User: The target is inorganic diphosphatase from Candidatus Altarchaeota.

Target sequence: MLLSYMLVVVETPRGSLSKFAFKNGIFEVEYRTPFPSFFNYGFVKNTRGADGMPEDAIVLGKTLKQGSEVEVQEVGTVYFIDDGLVDDKMITSLDGRVTFMDRVMITVFFTAYMVFKTVHYYIEEDRVVRCRYHGFSLKAGI

Starting minibinder: MPRELTPEEERKLDLLLAFSAIMNRFGTTFDLLMQAAEGDEGIAETEARLQREFEAYKAEIRRKAQ

Expert: All structures and binding outcomes here are computed predictions, not observations.

User: Do L15F and M34T, in helix 1, make the binder bind better? L15 has no steady target contact; M34 rests on target M105.

Expert: No, predicted binding is worse. F15 only grazes target V119 and I123, while T34 still meets M105. Neither change can be blamed alone.

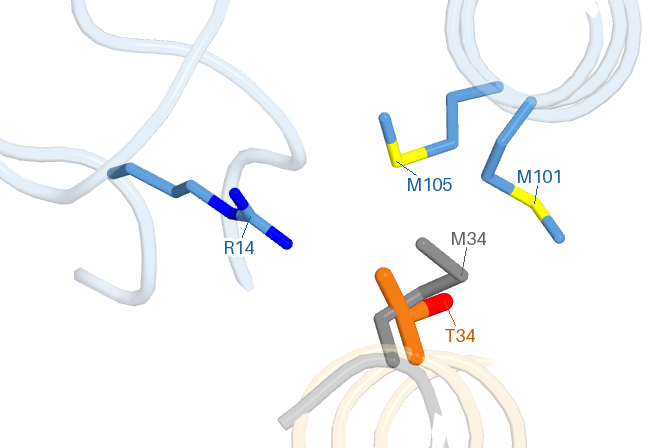
M34T near target R14, M101 and M105, with the old side chain gray, the new orange and target residues blue. Here and below, any dashes link polar atoms that lie close in one sampled model; the text counts only contacts that most of the models share.

User: Are L50F and Y57F, in helix 2, likely to reinforce the interaction? L50 touches target P36, and Y57 covers target R32, T33 and P34.

Expert: No, they are predicted to undermine it badly. F50 adds target G15 and L17, and F57 adds F116, but binder F54 loses L17. Crowding may outweigh the extra contacts.

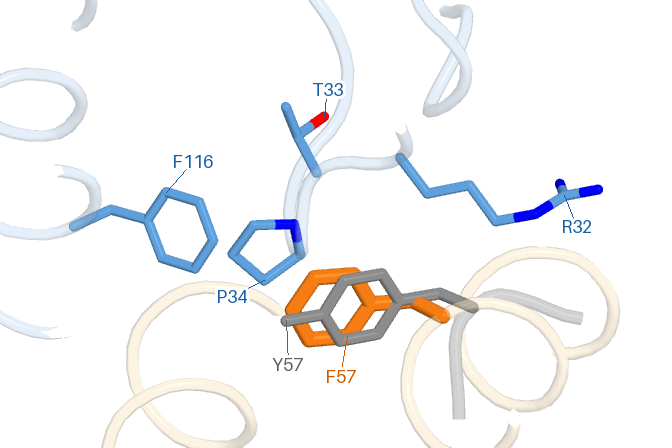
Y57F with target R32, T33, P34 and F116.

User: Say the binder carries Q35S and F54M. Q35, in helix 1, brushes target R14; F54, in helix 2, lies against target L17 and P34. Gain, loss or no real change?

Expert: A large predicted loss, with no reliable bound arrangement. Flexible methionine may replace the flat ring poorly, though Q35S could contribute.

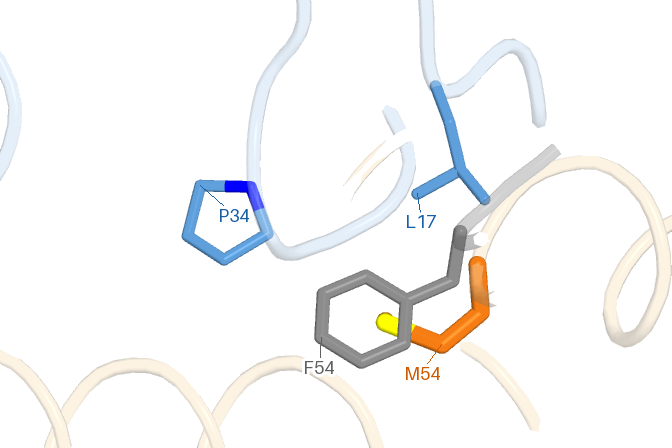
F54M with target L17 and P34.

User: Are E53W and E60D, in helix 2, gain-of-affinity changes? E53 hydrogen-bonds to target L17's backbone, and E60 forms a salt bridge with target R32.

Expert: No, predicted affinity falls sharply, and the binder's placement is uncertain. Bulky tryptophan probably cannot reproduce the backbone bond, and aspartate has less reach.

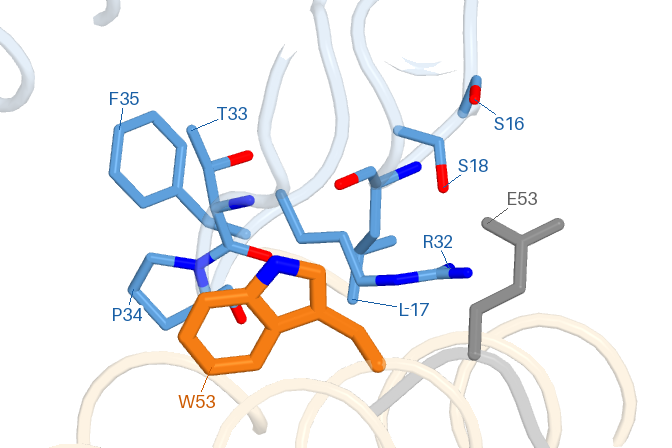
E53W overlaid on the parent's pose, with target S16, L17, S18 and P34.

User: Which way does binding move with N24Q, F30L and E60D? In helix 1, N24 hydrogen-bonds to target P34's backbone and F30 contacts target F38 and M105; E60 pairs with target R32.

Expert: Steeply downward, in the prediction. Q24 touches target P34 without the bond, L30 loses M105, and D60 scarcely reaches R32. Each loss could contribute.

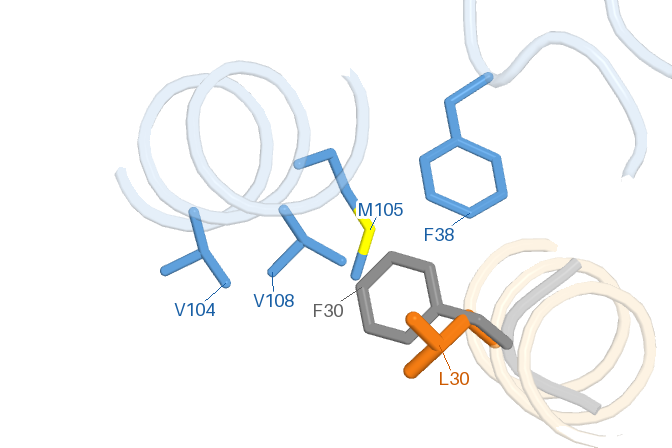
F30L with target F38, V104, M105 and V108.

User: Do L16Y and N24F, in helix 1, favour binding or disfavour it? L16 touches target I123 and E124; N24 has that backbone bond.

Expert: They favour predicted binding, and this design becomes the parent. Y16 keeps both contacts and hydrogen-bonds to target H120. F24 trades its bond for packing against target L17 and P34, and binder L15 now meets I123. Both rings plausibly bury more nonpolar surface, but their contributions are not separated.

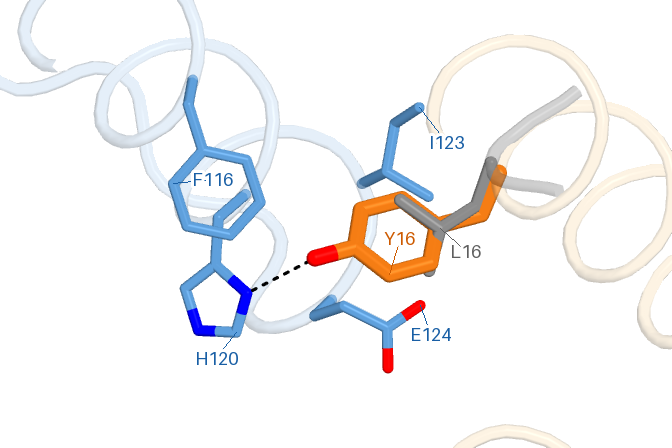
L16Y with target F116, H120, I123 and E124.

User: Do E38D, A56E and K64R improve binding? Loop residue E38 pairs with target R14 and touches K62; A56 and K64, in helix 2, lack steady target contacts.

Expert: Yes, predicted binding goes up, and all three carry forward into the parent. D38 keeps both partners, E56 grazes target R32, and R64 forms a salt bridge with target E124. Binder Y16 also gains V119. The new charge pair may explain the gain, though no design isolates it.

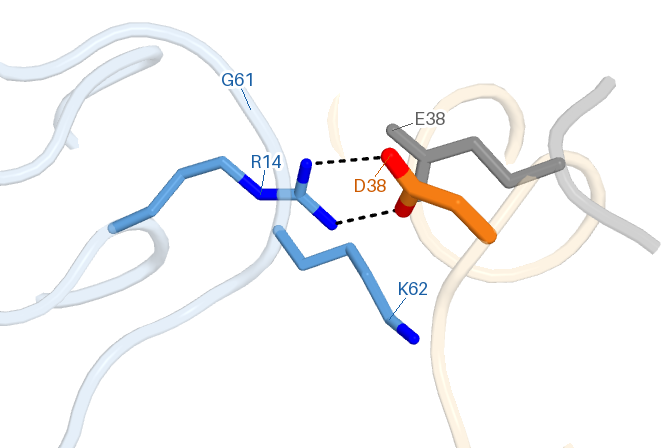
E38D with target R14, G61 and K62.

User: Are D31E and E60Q likely to reinforce the interaction? D31, in helix 1, touches target P36; E60 pairs with target R32.

Expert: No, they are expected to undermine it. E31 adds a salt bridge to target R14, but neutral Q60 only skims R32, and binder F54 loses target L17. The new bridge apparently cannot compensate.

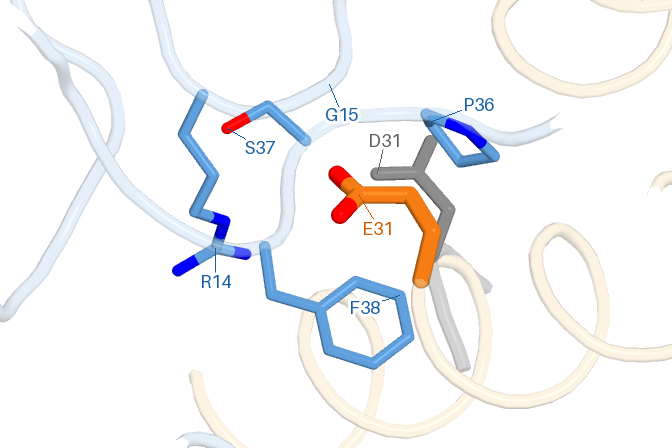
D31E with target R14, P36 and F38.

User: Suppose L50Y and E53M go in, where L50 touches target P36 and E53 bonds to target L17's backbone. Gain, loss or neither?

Expert: A large computed loss. Y50 contacts target G15 and P36, while M53 contacts target S16 and L17 without the hydrogen bond. Nonpolar packing may be a poor substitute there.

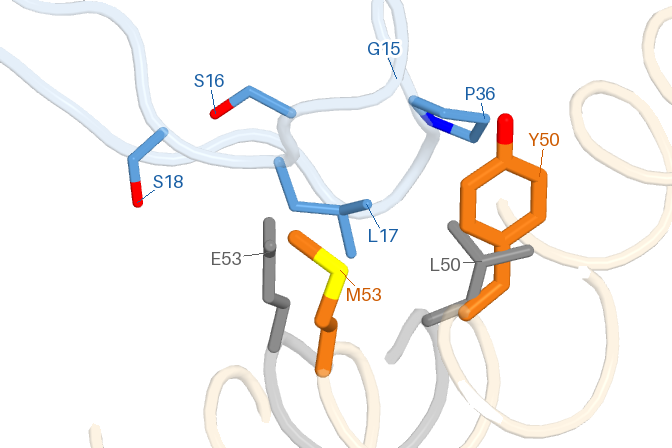
E53M and L50Y with target G15, S16, L17 and P36.

User: Do K12W and R64Y raise affinity? K12, in helix 1, bonds to target I123's backbone and pairs with target D126; R64 pairs with target E124.

Expert: No, predicted affinity drops greatly. W12 has no steady contact, and Y64 merely rests on target E124. Both salt bridges disappear, suggesting this acidic patch prefers positive partners.

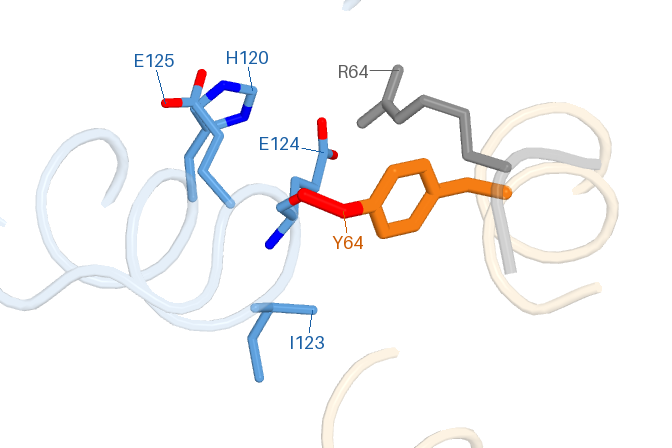
R64Y with target H120, I123, E124 and E125.

User: What direction does binding take with L15G, E56V and R64M? L15 touches target I123, E56 grazes target R32, and R64 pairs with target E124.

Expert: Far downward, as modelled. V56 lies against target R32, but G15 and M64 have no steady contacts, and binder K12 loses I123. Besides the lost bridge, glycine may loosen the helix.

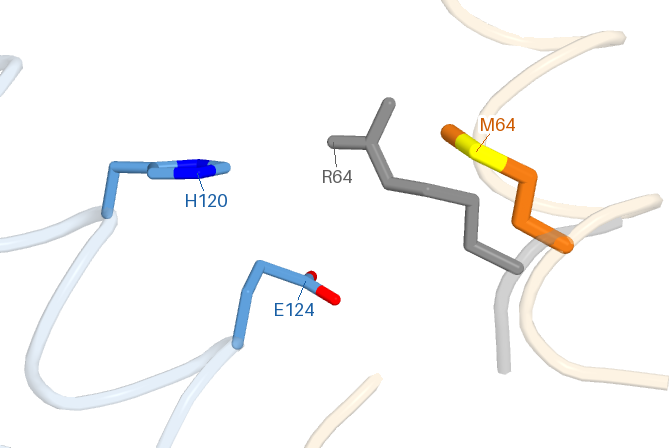
R64M with target H120 and E124.

User: Do Y16E and Y57R favour or disfavour binding? Y16 contacts target V119, H120, I123 and E124; Y57 covers target R32 through P34.

Expert: They strongly disfavour predicted binding. E16 sits near target E124 and R57 near target R32, so like charges probably repel, despite a new bond from R57 to target L17's backbone.

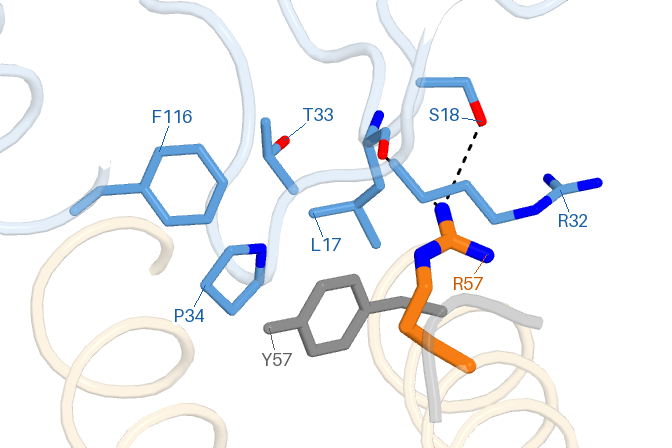
Y57R with target L17, R32, T33 and P34.

User: Do K12L, F24L and F54M make it bind better? K12 holds target I123 and D126; both phenylalanines cover target L17 and P34.

Expert: No, predicted binding is far worse, with no dependable placement to read contacts from. Losing both rings and a charge is a plausible cause.

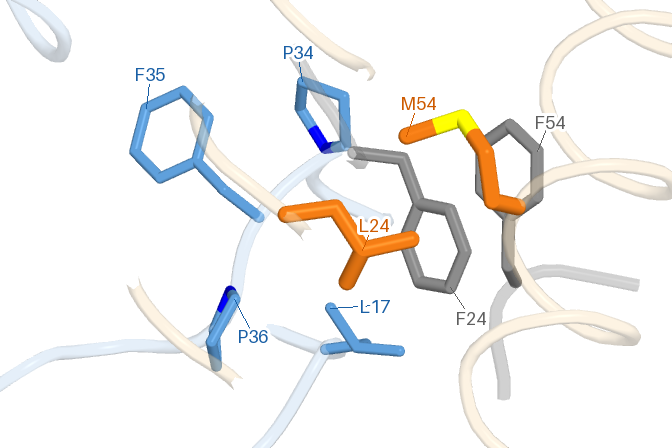
F24L and F54M with target L17, P34, F35 and P36.

User: Might S20D, D38I and E53A reinforce the interaction? S20, in helix 1, touches target P34, D38 pairs with target R14, and E53 bonds to target L17.

Expert: No, the prediction has it severely undermined, leaving the bound geometry unresolved. Isoleucine and alanine cannot make those polar links, which may be why.

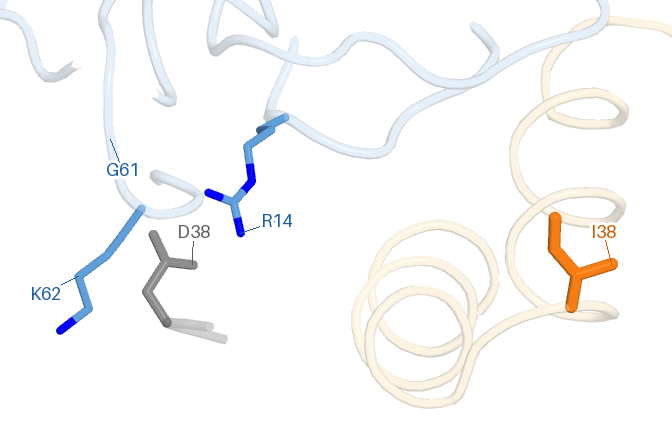
D38I overlaid on the parent's pose, with target R14, G61 and K62.

User: Say helix 2 takes R49K and E53H. The old residues bond to the target backbone at G15 and L17, respectively. Gain, loss or no real change?

Expert: A large predicted loss. K49 has no steady contact, H53 touches target L17 without bonding, and binder Y16 loses target H120. These backbone bonds probably need precise reach and geometry.

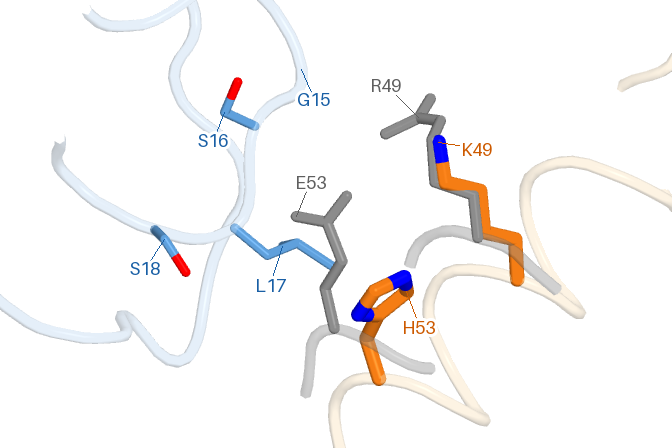
E53H and R49K with target G15, S16, L17 and S18.

User: Are Y16F, F24Y and F54L gain-of-affinity changes? Y16 hydrogen-bonds to target H120; F24 and F54 share target L17 and P34.

Expert: No, computed affinity is much lower, and no trustworthy pose emerges. Although the changes look conservative, removing a bonding hydroxyl, adding one at a nonpolar patch and losing a ring could each matter.

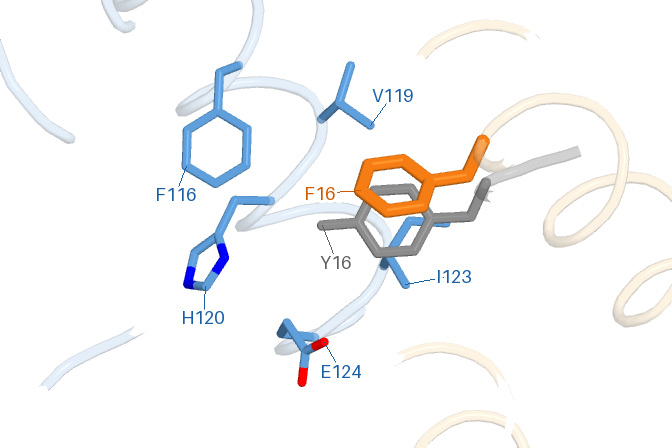
Y16F with target V119, H120, I123 and E124.

User: Which way does binding go with D38N, Y57I and E60A? D38 pairs with target R14, Y57 covers target R32 through P34, and E60 pairs with R32.

Expert: Predicted binding deteriorates sharply. N38 only brushes target R14, I57 contacts target L17 and R32 but leaves P34, and A60 loses contact. Removing two salt bridges and a ring likely adds up.

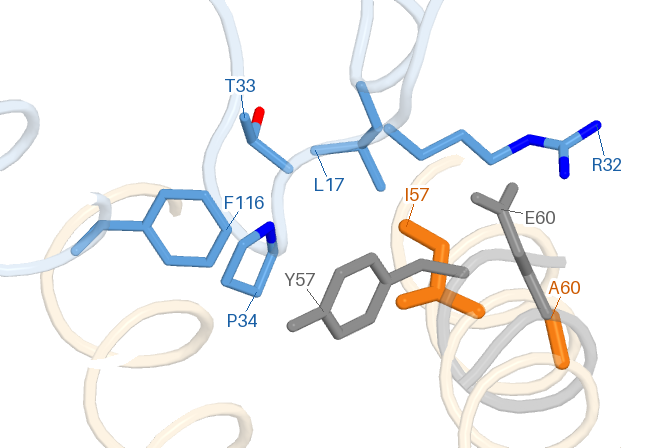
Y57I and E60A with target L17, R32, T33 and P34.

User: Do S20D, D31M and L33G, in helix 1, favour or disfavour binding? The old residues touch target P34, P36 and M105, respectively.

Expert: They disfavour it in the prediction. D20 adds a hydrogen bond to target H120 and M31 reaches target R14 and G15, but G33 loses M105, and binder K12 releases I123 and D126. Those losses, perhaps with a less stable helix, seem to outweigh the gains.

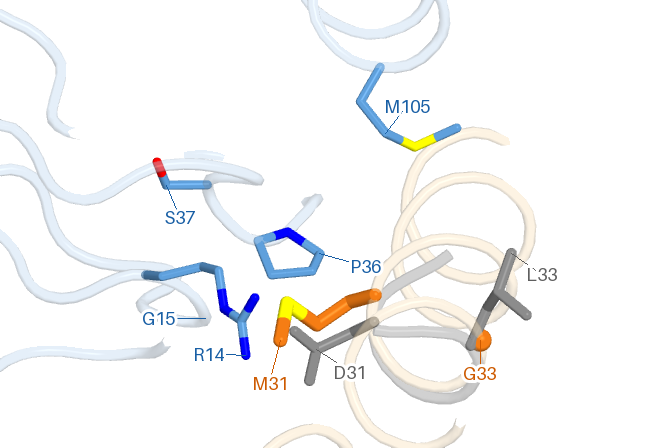
D31M and L33G with target R14, G15, P36 and M105.

User: Which design is best overall, and what does this target want?

Expert: The design carrying L16Y, N24F, E38D, A56E and K64R, with a confidently modelled interface and far better predicted binding than the start.

Its sequence: MPRELTPEEERKLDLYLAFSAIMFRFGTTFDLLMQAADGDEGIAETEARLQREFEEYKAEIRRRAQ

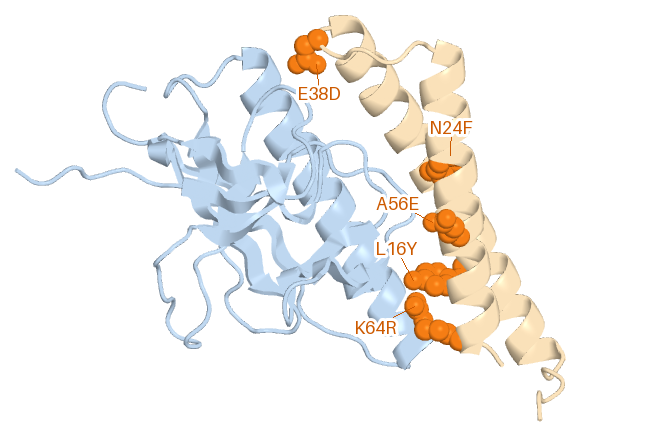
The final complex, with the target pale blue, the binder pale orange and side chains differing from the start as orange spheres.

The predictions favour a nonpolar centre, with binder rings F24, F54 and Y57 around target P34, and Y16 offering target H120 both a ring and a hydroxyl. Binder F19, M23, F26 and F30 line the target's helical surface from M105 to V119, though only F30 is varied among these.

Around that centre, they favour complementary charges: acidic binder D38 and E60 facing target R14 and R32, and basic binder K12 and R64 facing target D126 and E124. Binder R49 and E53 supply hydrogen bonds to the target backbone.

Designs that swap central rings for leucine or methionine, bring like charges together, drop those polar links or put glycine in helix 1 are predicted to fare worse, even when they add contacts. Because the changes come in groups, each position's preference remains an inference.